Designing a nanobody against a bacterial protease

This site on a bacterial protease poses a mixed chemical problem: acidic side chains and an arginine lie among small valines, threonines and stretches of loop backbone. A binder has to cover the nonpolar patches without stranding charged or hydrogen-bonding groups away from water. The binder here is a 126-residue nanobody.

Target sequence: MKTALILFADGSEELEAVTVINLLRRGGVTVVFAGLHEGPLRGSRGTVLVPDTTLDDVLDHDYDMVVLPGGQPGTNNLKTDARVLKLVRRMHEADKYVTAICAAPSVLATAGLLDGKHATSFPGSLDPFPKVLREPLAVVEDGKLITSRGPGTAMDFALTLVERLVGHAKRMEVEDGLVR

Starting nanobody: QVQLVESGGGSVQAGGSLRLSCAASGNVSIILTFGWFRQAPGKEREGVAALRVVGGKTYYADSVKGRFTVSLDNAKNTVYLQMNSLKPEDTALYYCAASLRFIKSKWPQPELYDYWGQGTQVTVSA

Computed backbone of the complex, before any changes:
């Protein structure tokens, strides 16, 4: 059984979050969708989502992967939350997948995980982090650090996550089912 | 499109032990919580135990705490209920249930469960 934790804050990018959740579940991954607080959260484009649980409820669990969606103010809310920074550092130290899309790679950079690493992001989001080796690719992998650029690359990002957790054959099955 | 099939029920003397099994099949990766419920003749269905699939946190009704243990074998997609020190009051039809929700309550609430097995009878004689 492979497990993934997807975080969501008020102002997180709902298309990115839901795309990753959907494709990982299609790949047979057990996905936990956790909000920074109880109750409904409003995404960056106004969609209200009700996560499965809260970050406090799941902080002490090991996951095979953590995923941070972008969006604003969602990225700022993730970036300034000490629980989020502690979690991504802990998972990186435990040799687990730590992943982010759009503006959210700046959360990984803030946590100190991207210095000297190859990464991508929404244009401009990594400008404050000159030690990051920025790549203009839809999805960038540096070991178990996986980053992507935005809503338009969310499916490519999610398919890469499926492939890394459950293998290429399953990635192909999921991709075929998307009718793209 | 989750199916649950219970097994392991039967008759035992008071003080005995029994292990129930619940085999889950179909789209099992969407399940976040398993629960065991029971219903004695003439009584309401009540929660017995629950287990979160991720993290393994367990919950027990006060009447069974210390005697019953719920566990999950992820490789077999099978949930177990180990029942020790059985009492005549434990006589009931036992149901396995699965939820798409990450249930936070100490109490398994039947309305939060999306899939149900057919049940397996446990009879404990004095």
């Amino acid at each position: 059984m492979k497990t993934a934790l997807i975080l969501f804050a008020d102002g997180s990018e709902e298309l990115e979050a839901v795309t990753v959740i959907n494709l990982l579940r299609r790949g047979g991954v057990t996905v936990v969708f956790a909000g920074l607080h109880e109750g409904p959260l409003r995404g960056s484009r106004g969609t209200v989502l009700v996560p499965d649980t809260t970050l406090d409820d799941v902080l002490d669990h090991d996951y095979d992967m953590v995923v941070l969606p972008g969006g604003q103010p969602g990225t700022n809310n993730l970036k300034t939350d000490a629980r989020v920074l502690k979690l991504v550092r802990r998972m990186h130290e435990a040799d687990k997948y730590v992943t982010a899309i759009c503006a959210a790679p700046s959360v990984l950079a803030t946590a100190g995980l991207l210095d000297g690493k190859h990464a991508t992001s929404f244009p401009g989001s990594l400008d404050p982090f000159p030690k990051v080796l920025r790549e203009p690719l839809a999805v960038v992998e540096d070991g178990k650090l996986i980053t992507s650029r935005g809503p338009g690359t969310a499916m490519d990002f999610a398919l890469t996550l499926v492939e890394r957790l459950v293998g290429h054959a399953k990635r192909m099955e999921v991709e075929d089912g998307l009718v793209r | 499109q989750v199916q649950l099939v219970e097994s392991g029920g039967g008759s035992v003397q008071a003080g005995g032990s029994l292990r129930l099994s619940c085999a889950a099949s179909g789209n099992v990766s969407i399940i976040l919580t398993f629960g065991w419920f029971r219903q004695a003749p003439g009584k309401e269905r009540e929660g017995v135990a629950a287990l979160r699939v991720v993290g393994g946190k367990t919950y027990y009704a006060d009447s069974v705490k210390g005697r019953f243990t719920v566990s999950l074998d992820n490789a077999k997609n099978t949930v177990y209920l180990q029942m020790n020190s059985l009492k005549p009051e434990d006589t009931a039809l036992y149901y396995c249930a699965a939820s798409l929700r990450f249930i936070k309550s100490k109490w398994p609430q039947p309305e939060l469960y999306d899939y149900w097995g057919q049940g397996t009878q446990v009879t404990v004689s004095a």

All structures and binding outcomes come from computed models of the complex, and none is measured. Numbering runs sequentially along each chain and follows no antibody scheme. Residues belong to the nanobody unless marked as the target's.

At the start, Ser29 and Leu32 of CDR1 rest against target Gly28 and Asp52, respectively. In CDR2, Arg52 forms a salt bridge with target Asp57, Val54 covers target Thr3, Val32 and Tyr63, and Val53 joins framework Asn74 against target Met1. In CDR3, Phe102 lies on target Asp52, Thr53 and Val58, while Lys104 pairs with target Glu38. Each design is made from, and compared with, the best one so far, called the parent sequence.

1. Problem: What does L32F+G55R do in CDR1 and CDR2? Solution: The design is predicted to bind far worse. In the parent sequence, Leu32 contacts target Asp52 and Gly55 grazes target His61, but the variant has no reliable placement. Both changes add bulk, so crowding is plausible, though neither can be singled out.

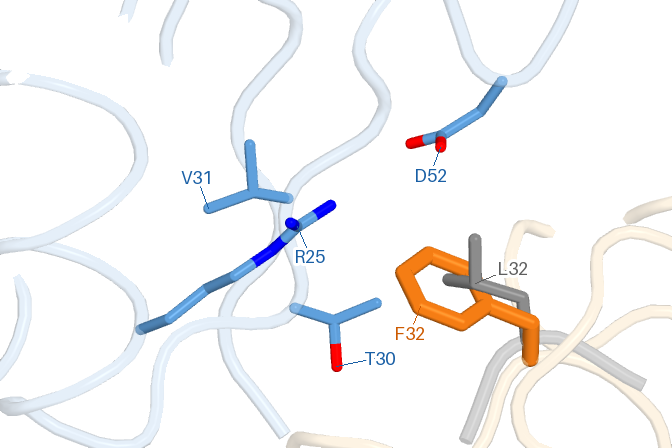
L32F near target Arg25, Thr30, Val31 and Asp52, with the old side chain gray, the new one orange and target residues blue. Here and below, any dashes link polar atoms that lie close in one sampled model; the text counts only contacts that most of the models share.

2. Problem: How does R52N, which removes a CDR2 charge, fare? Solution: Predicted binding is about the same, and the parent sequence stays. Asn52 gives up the salt bridge to target Asp57 and finds no steady partner. Lys104 now pairs with that aspartate, which probably compensates.

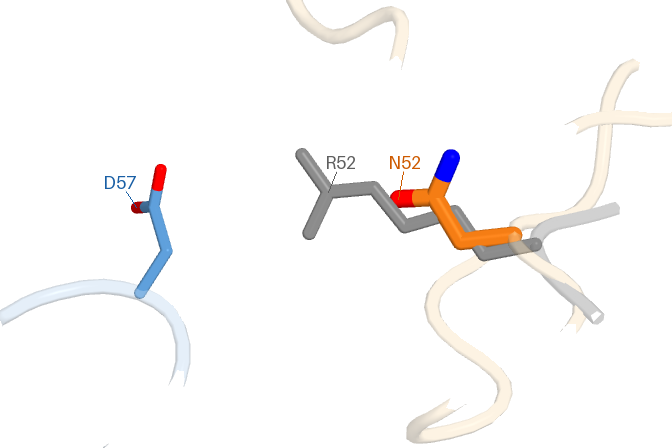
R52N beside target Asp57.

3. Problem: What follows when S29G removes a CDR1 side chain? Solution: This design is predicted to bind worse. Ser29 sits against target Gly28, whereas glycine only skims target Arg25 and the Gly28 to Val31 stretch. Ile30 gains contact with target Arg25, and Lys104 replaces Arg52 at target Asp57. Looser packing and a more flexible loop may account for the loss.

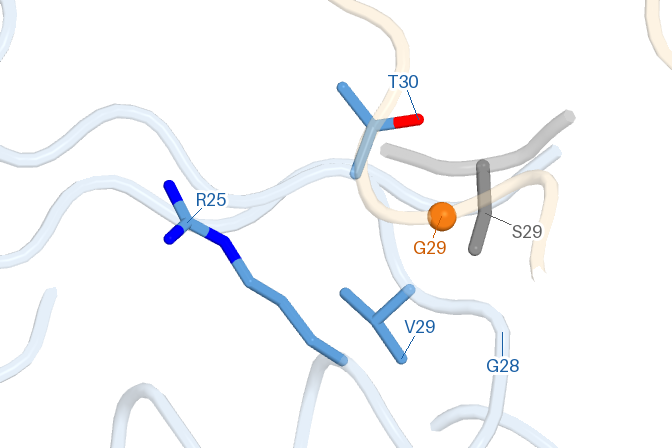
S29G with target Arg25, Gly28, Val29 and Thr30.

4. Problem: What is the effect of L32Q+R52H? Solution: Far worse binding is predicted. The changes replace the leucine on target Asp52 and the arginine paired with target Asp57, and no dependable complex emerges. Since design 2 tolerates losing Arg52, polar Gln32 is the likelier cause, although histidine is not tested alone.

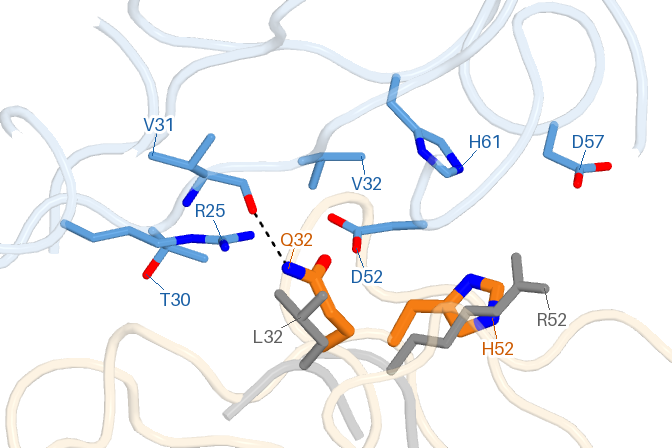
L32Q+R52H with target residues including Asp52, Asp57 and His61.

5. Problem: How does S29Y+F102S, spanning CDR1 and CDR3, compare? Solution: It is predicted to bind much worse, and its position on the target is uncertain. Serine probably cannot cover target Asp52, Thr53 and Val58 as the Phe102 ring does, while tyrosine may be too large beside target Gly28. Either could be responsible.

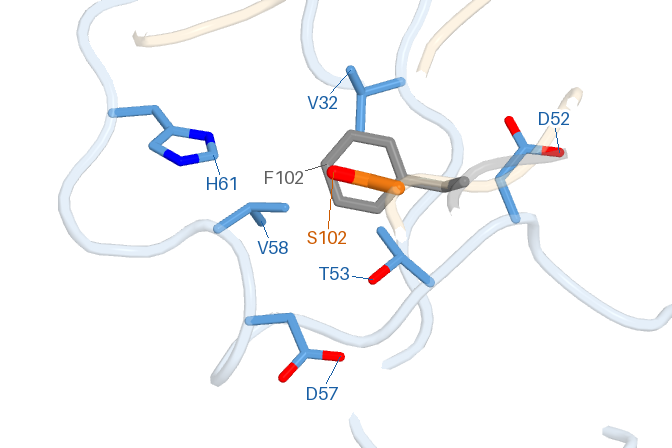
F102S with target residues including Asp52, Thr53 and Val58.

6. Problem: What does S29N+F102Y do at the same positions? Solution: The design is predicted to bind better and becomes the parent sequence. Asn29 keeps the contact with target Gly28 and adds hydrogen bonds to the backbone of target Arg25 and Val29, a role that suits a short amide. Tyr102 stays on target Asp52 and Thr53 and trades target Val58 for Val32. Lys104 takes over target Asp57 from Arg52. The hydrogen bonds may explain the gain, but the two changes are not separated.

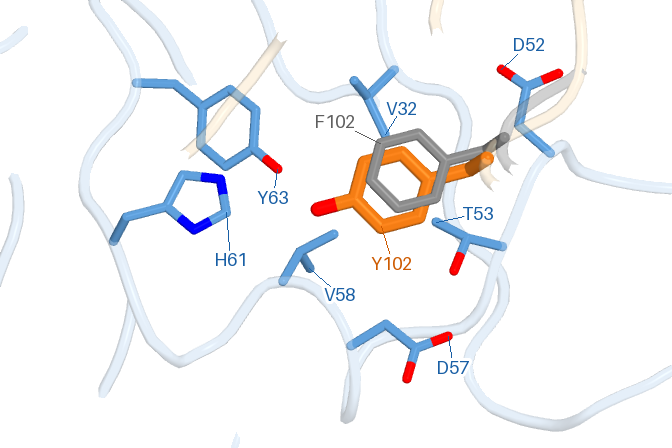
F102Y with target residues including Val32, Asp52, Thr53 and Asp57.

7. Problem: What happens when S105K adds a positive charge to CDR3? Solution: Binding is predicted to be better, and Lys105 is carried forward. Neither serine nor lysine makes a steady target contact here, but Tyr102 gains a hydrogen bond to the backbone of target Asp57. The effect appears indirect, perhaps through loop shape or longer-range attraction to the site's acidic residues.

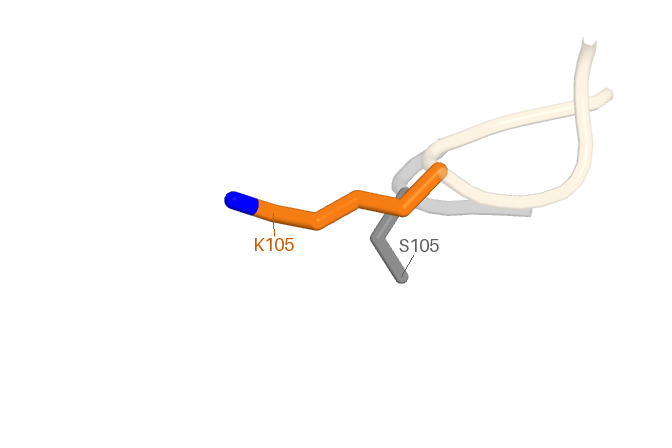
S105K, with no target residue close enough to be drawn.

8. Problem: How does V54M+G55N in CDR2 fare? Solution: The pair is predicted to bind far worse. Val54 fits against target Thr3, Val32, His61 and Tyr63. Methionine exchanges target His61 for Thr30, while Asn55 touches and hydrogen-bonds to that histidine. These contacts do not explain the loss, though strain from fitting longer side chains is possible.

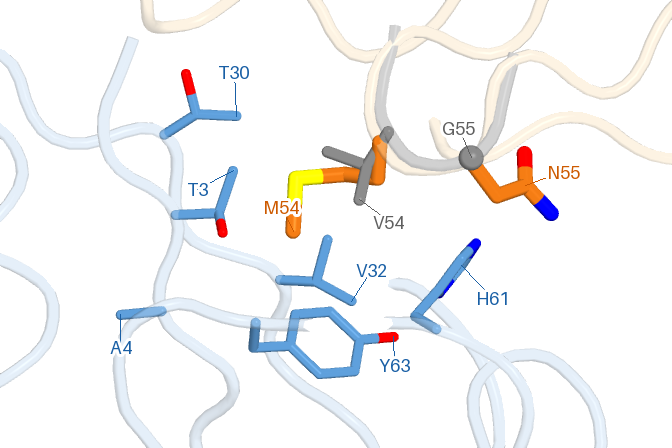
V54M+G55N with target residues including Thr3, Val32, His61 and Tyr63.

9. Problem: What comes of introducing arginines through N29R+Y102R? Solution: The prediction is for much worse binding, with no trustworthy docking arrangement. The changes remove both the amide that bonds to the target backbone and the ring lying on target Val32, Asp52 and Thr53. Long, charged side chains probably reproduce one or both fits poorly, even with acidic residues nearby.

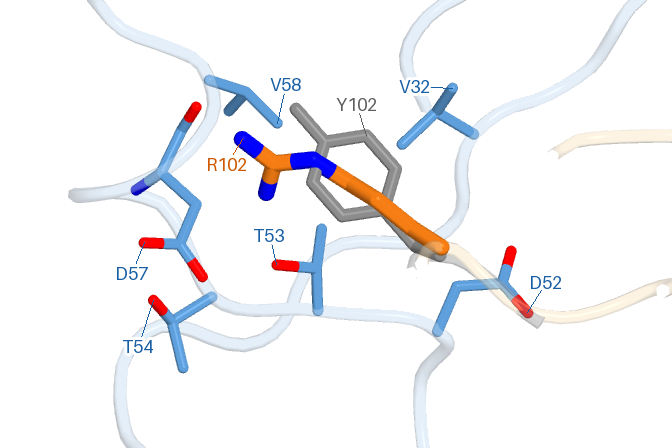
Y102R laid onto the parent sequence's pose, with target residues including Val32, Asp52 and Asp57.

10. Problem: What is the result of V54L+G55S? Solution: This design is predicted to bind far worse, and its contacts cannot be assigned with confidence. Leucine is longer than valine and branches differently, so it may fit poorly among target Thr3, Val32, His61 and Tyr63. That agrees with design 8, but both designs also replace Gly55.

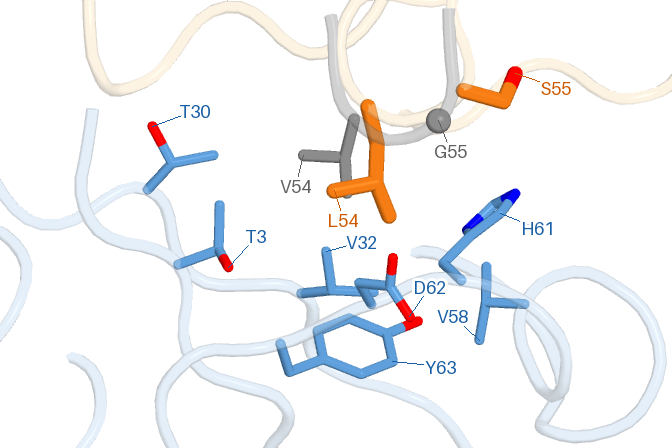
V54L+G55S with target residues including Thr3, Val32, His61 and Tyr63.

11. Problem: How does N29S+L32Y in CDR1 compare? Solution: Much worse binding is expected, and the nanobody has no convincing placement. Serine removes the Asn29 amide that bonds to the target backbone, and tyrosine replaces the leucine on target Asp52. Because the starting nanobody docks with Ser29, suspicion falls more on the bulky Tyr32.

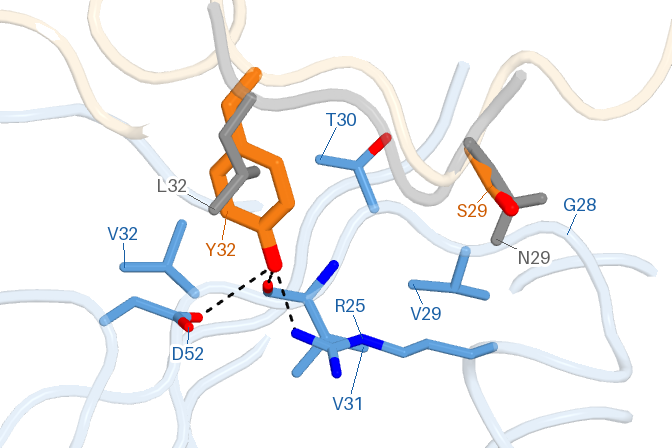
N29S+L32Y with target residues including Arg25, Gly28 and Asp52.

12. Problem: What does V53F do in CDR2? Solution: It is predicted to bind worse. Val53 touches target Met1, whereas phenylalanine holds no steady contact. Asn74 also leaves that methionine as Asn29 picks it up, and Tyr102 loses its hydrogen bond to target Asp57. The larger ring seems to shift the wider interface.

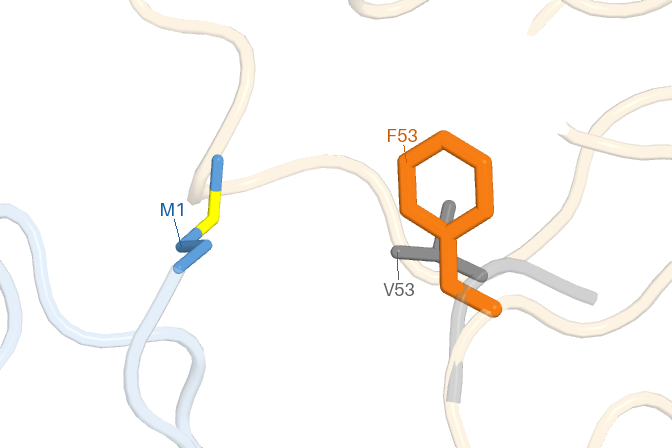
V53F beside target Met1.

13. Problem: What follows from I30L+I103L, which swaps isomers in CDR1 and CDR3? Solution: Better binding is predicted, and both changes enter the parent sequence. Ile30 has no steady contact, but Leu30 rests against target Arg25, whose side chain offers a nonpolar stretch. Position 103 has no steady partner before or after. The new contact is a plausible cause, though an indirect contribution from Leu103 cannot be excluded.

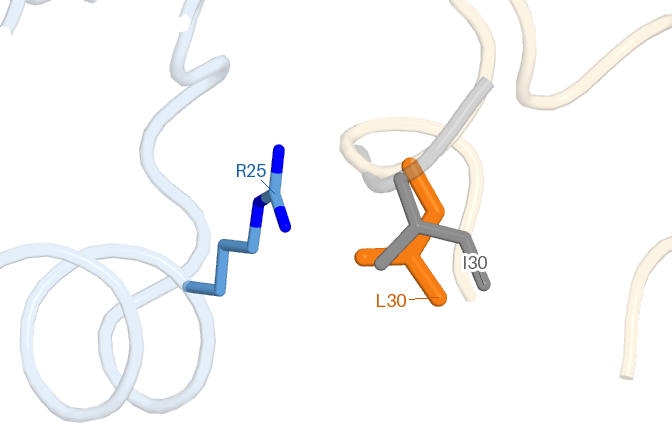
I30L beside target Arg25.

14. Problem: How does Y102H in CDR3 fare? Solution: The design is predicted to bind worse. Histidine stays on target Asp52 and Thr53 but loses target Val32, Val58 and the hydrogen bond to the target's Asp57 backbone. Lys104 parts from target Glu38 and Asn29 loses a backbone hydrogen bond to target Thr30, while Arg52 regains target Asp57. The smaller, more polar ring apparently cannot span this patch.

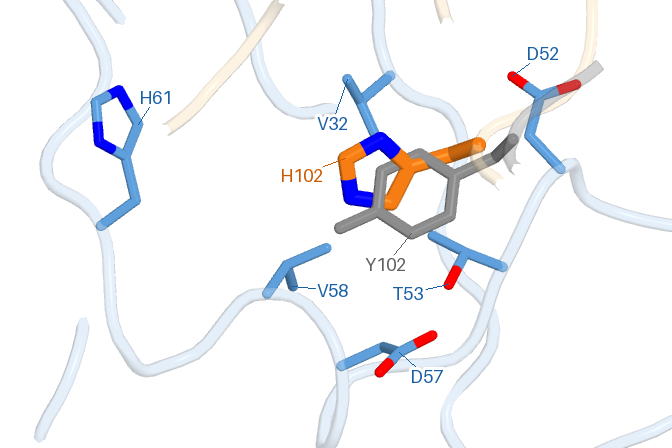
Y102H with target residues including Val32, Asp52, Thr53 and Val58.

15. Problem: What is the effect of N29I+L30Q in CDR1? Solution: Predicted binding is far worse, with no well-defined complex. Isoleucine lacks the amide that bonds to the backbone of target Arg25 and Val29, and glutamine puts a polar group where leucine meets target Arg25. Reversing the polar and nonpolar pattern probably mismatches this surface, though each change's share is unknown.

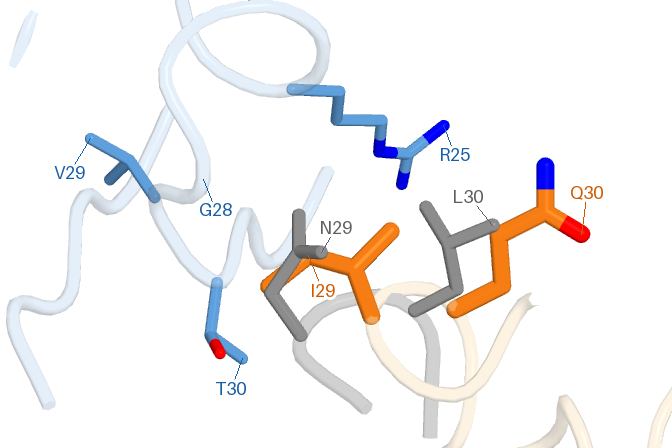
N29I+L30Q with target Arg25, Gly28, Val29 and Thr30.

16. Problem: What happens when G55I adds a side chain to CDR2? Solution: Predicted binding is essentially unchanged, so the parent sequence is kept. Where glycine only brushes target His61, isoleucine contacts target Val58 and His61 and forms a backbone hydrogen bond with the latter. Arg52 also regains target Asp57. However, Asn29 loses its bond to target Thr30, and Tyr102 loses target Val32 and its bond to target Asp57, so gains and losses seem to cancel.

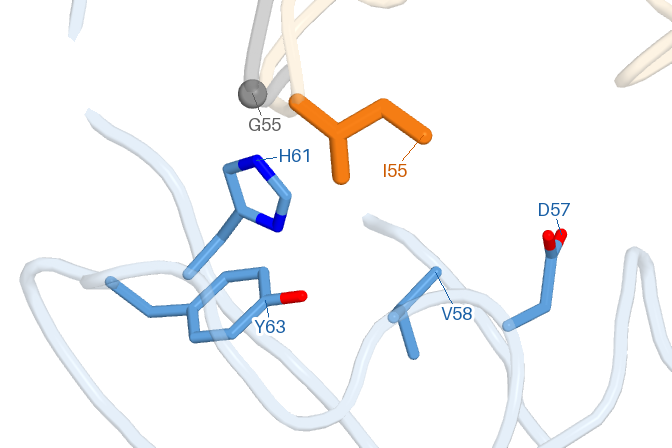
G55I with target Asp57, Val58, His61 and Tyr63.

The best overall is design 13, which carries S29N+I30L+F102Y+I103L+S105K. It is predicted to bind far better than the starting nanobody, and its interface is modelled with confidence.

Final sequence: QVQLVESGGGSVQAGGSLRLSCAASGNVNLILTFGWFRQAPGKEREGVAALRVVGGKTYYADSVKGRFTVSLDNAKNTVYLQMNSLKPEDTALYYCAASLRYLKKKWPQPELYDYWGQGTQVTVSA

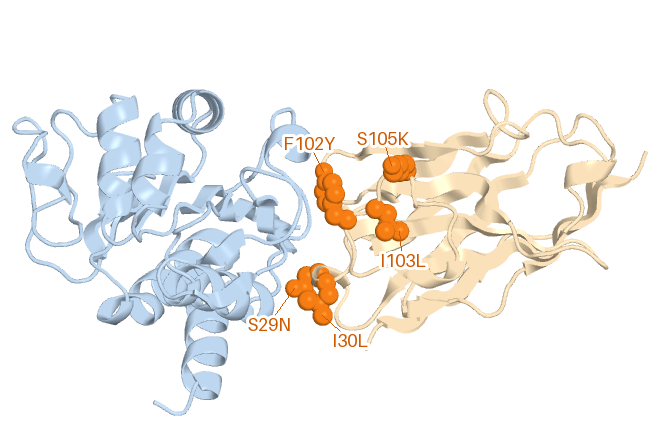
The whole final complex, with the target pale blue, the nanobody pale orange and side chains that differ from the start as orange spheres.

For this target, the predictions favor a short amide at position 29, bonding to the target backbone around Arg25 and Val29, next to a leucine at 30 that rests on target Arg25. At 102 they favor a large aromatic ring, with tyrosine covering target Val32, Asp52, Thr53 and Val58 and bonding to the target's Asp57 backbone. Lys104 supplies the positive charge for target Glu38 and Asp57, which appears to make Arg52 replaceable, and Lys105 helps without a steady contact.

The favored designs also keep modest aliphatic side chains: Leu32 on target Asp52, Val53 on target Met1, and Val54 on target Val32 and Tyr63. Single changes argue against glycine at 29, phenylalanine at 53 and histidine at 102. Paired changes argue, less specifically, against bulky residues at 29, aromatic or polar ones at 32, longer ones at 54, and serine or arginine at 102. Position 55 can accept isoleucine, but the added contacts bring no predicted gain when Asn29 and Tyr102 give up some of theirs.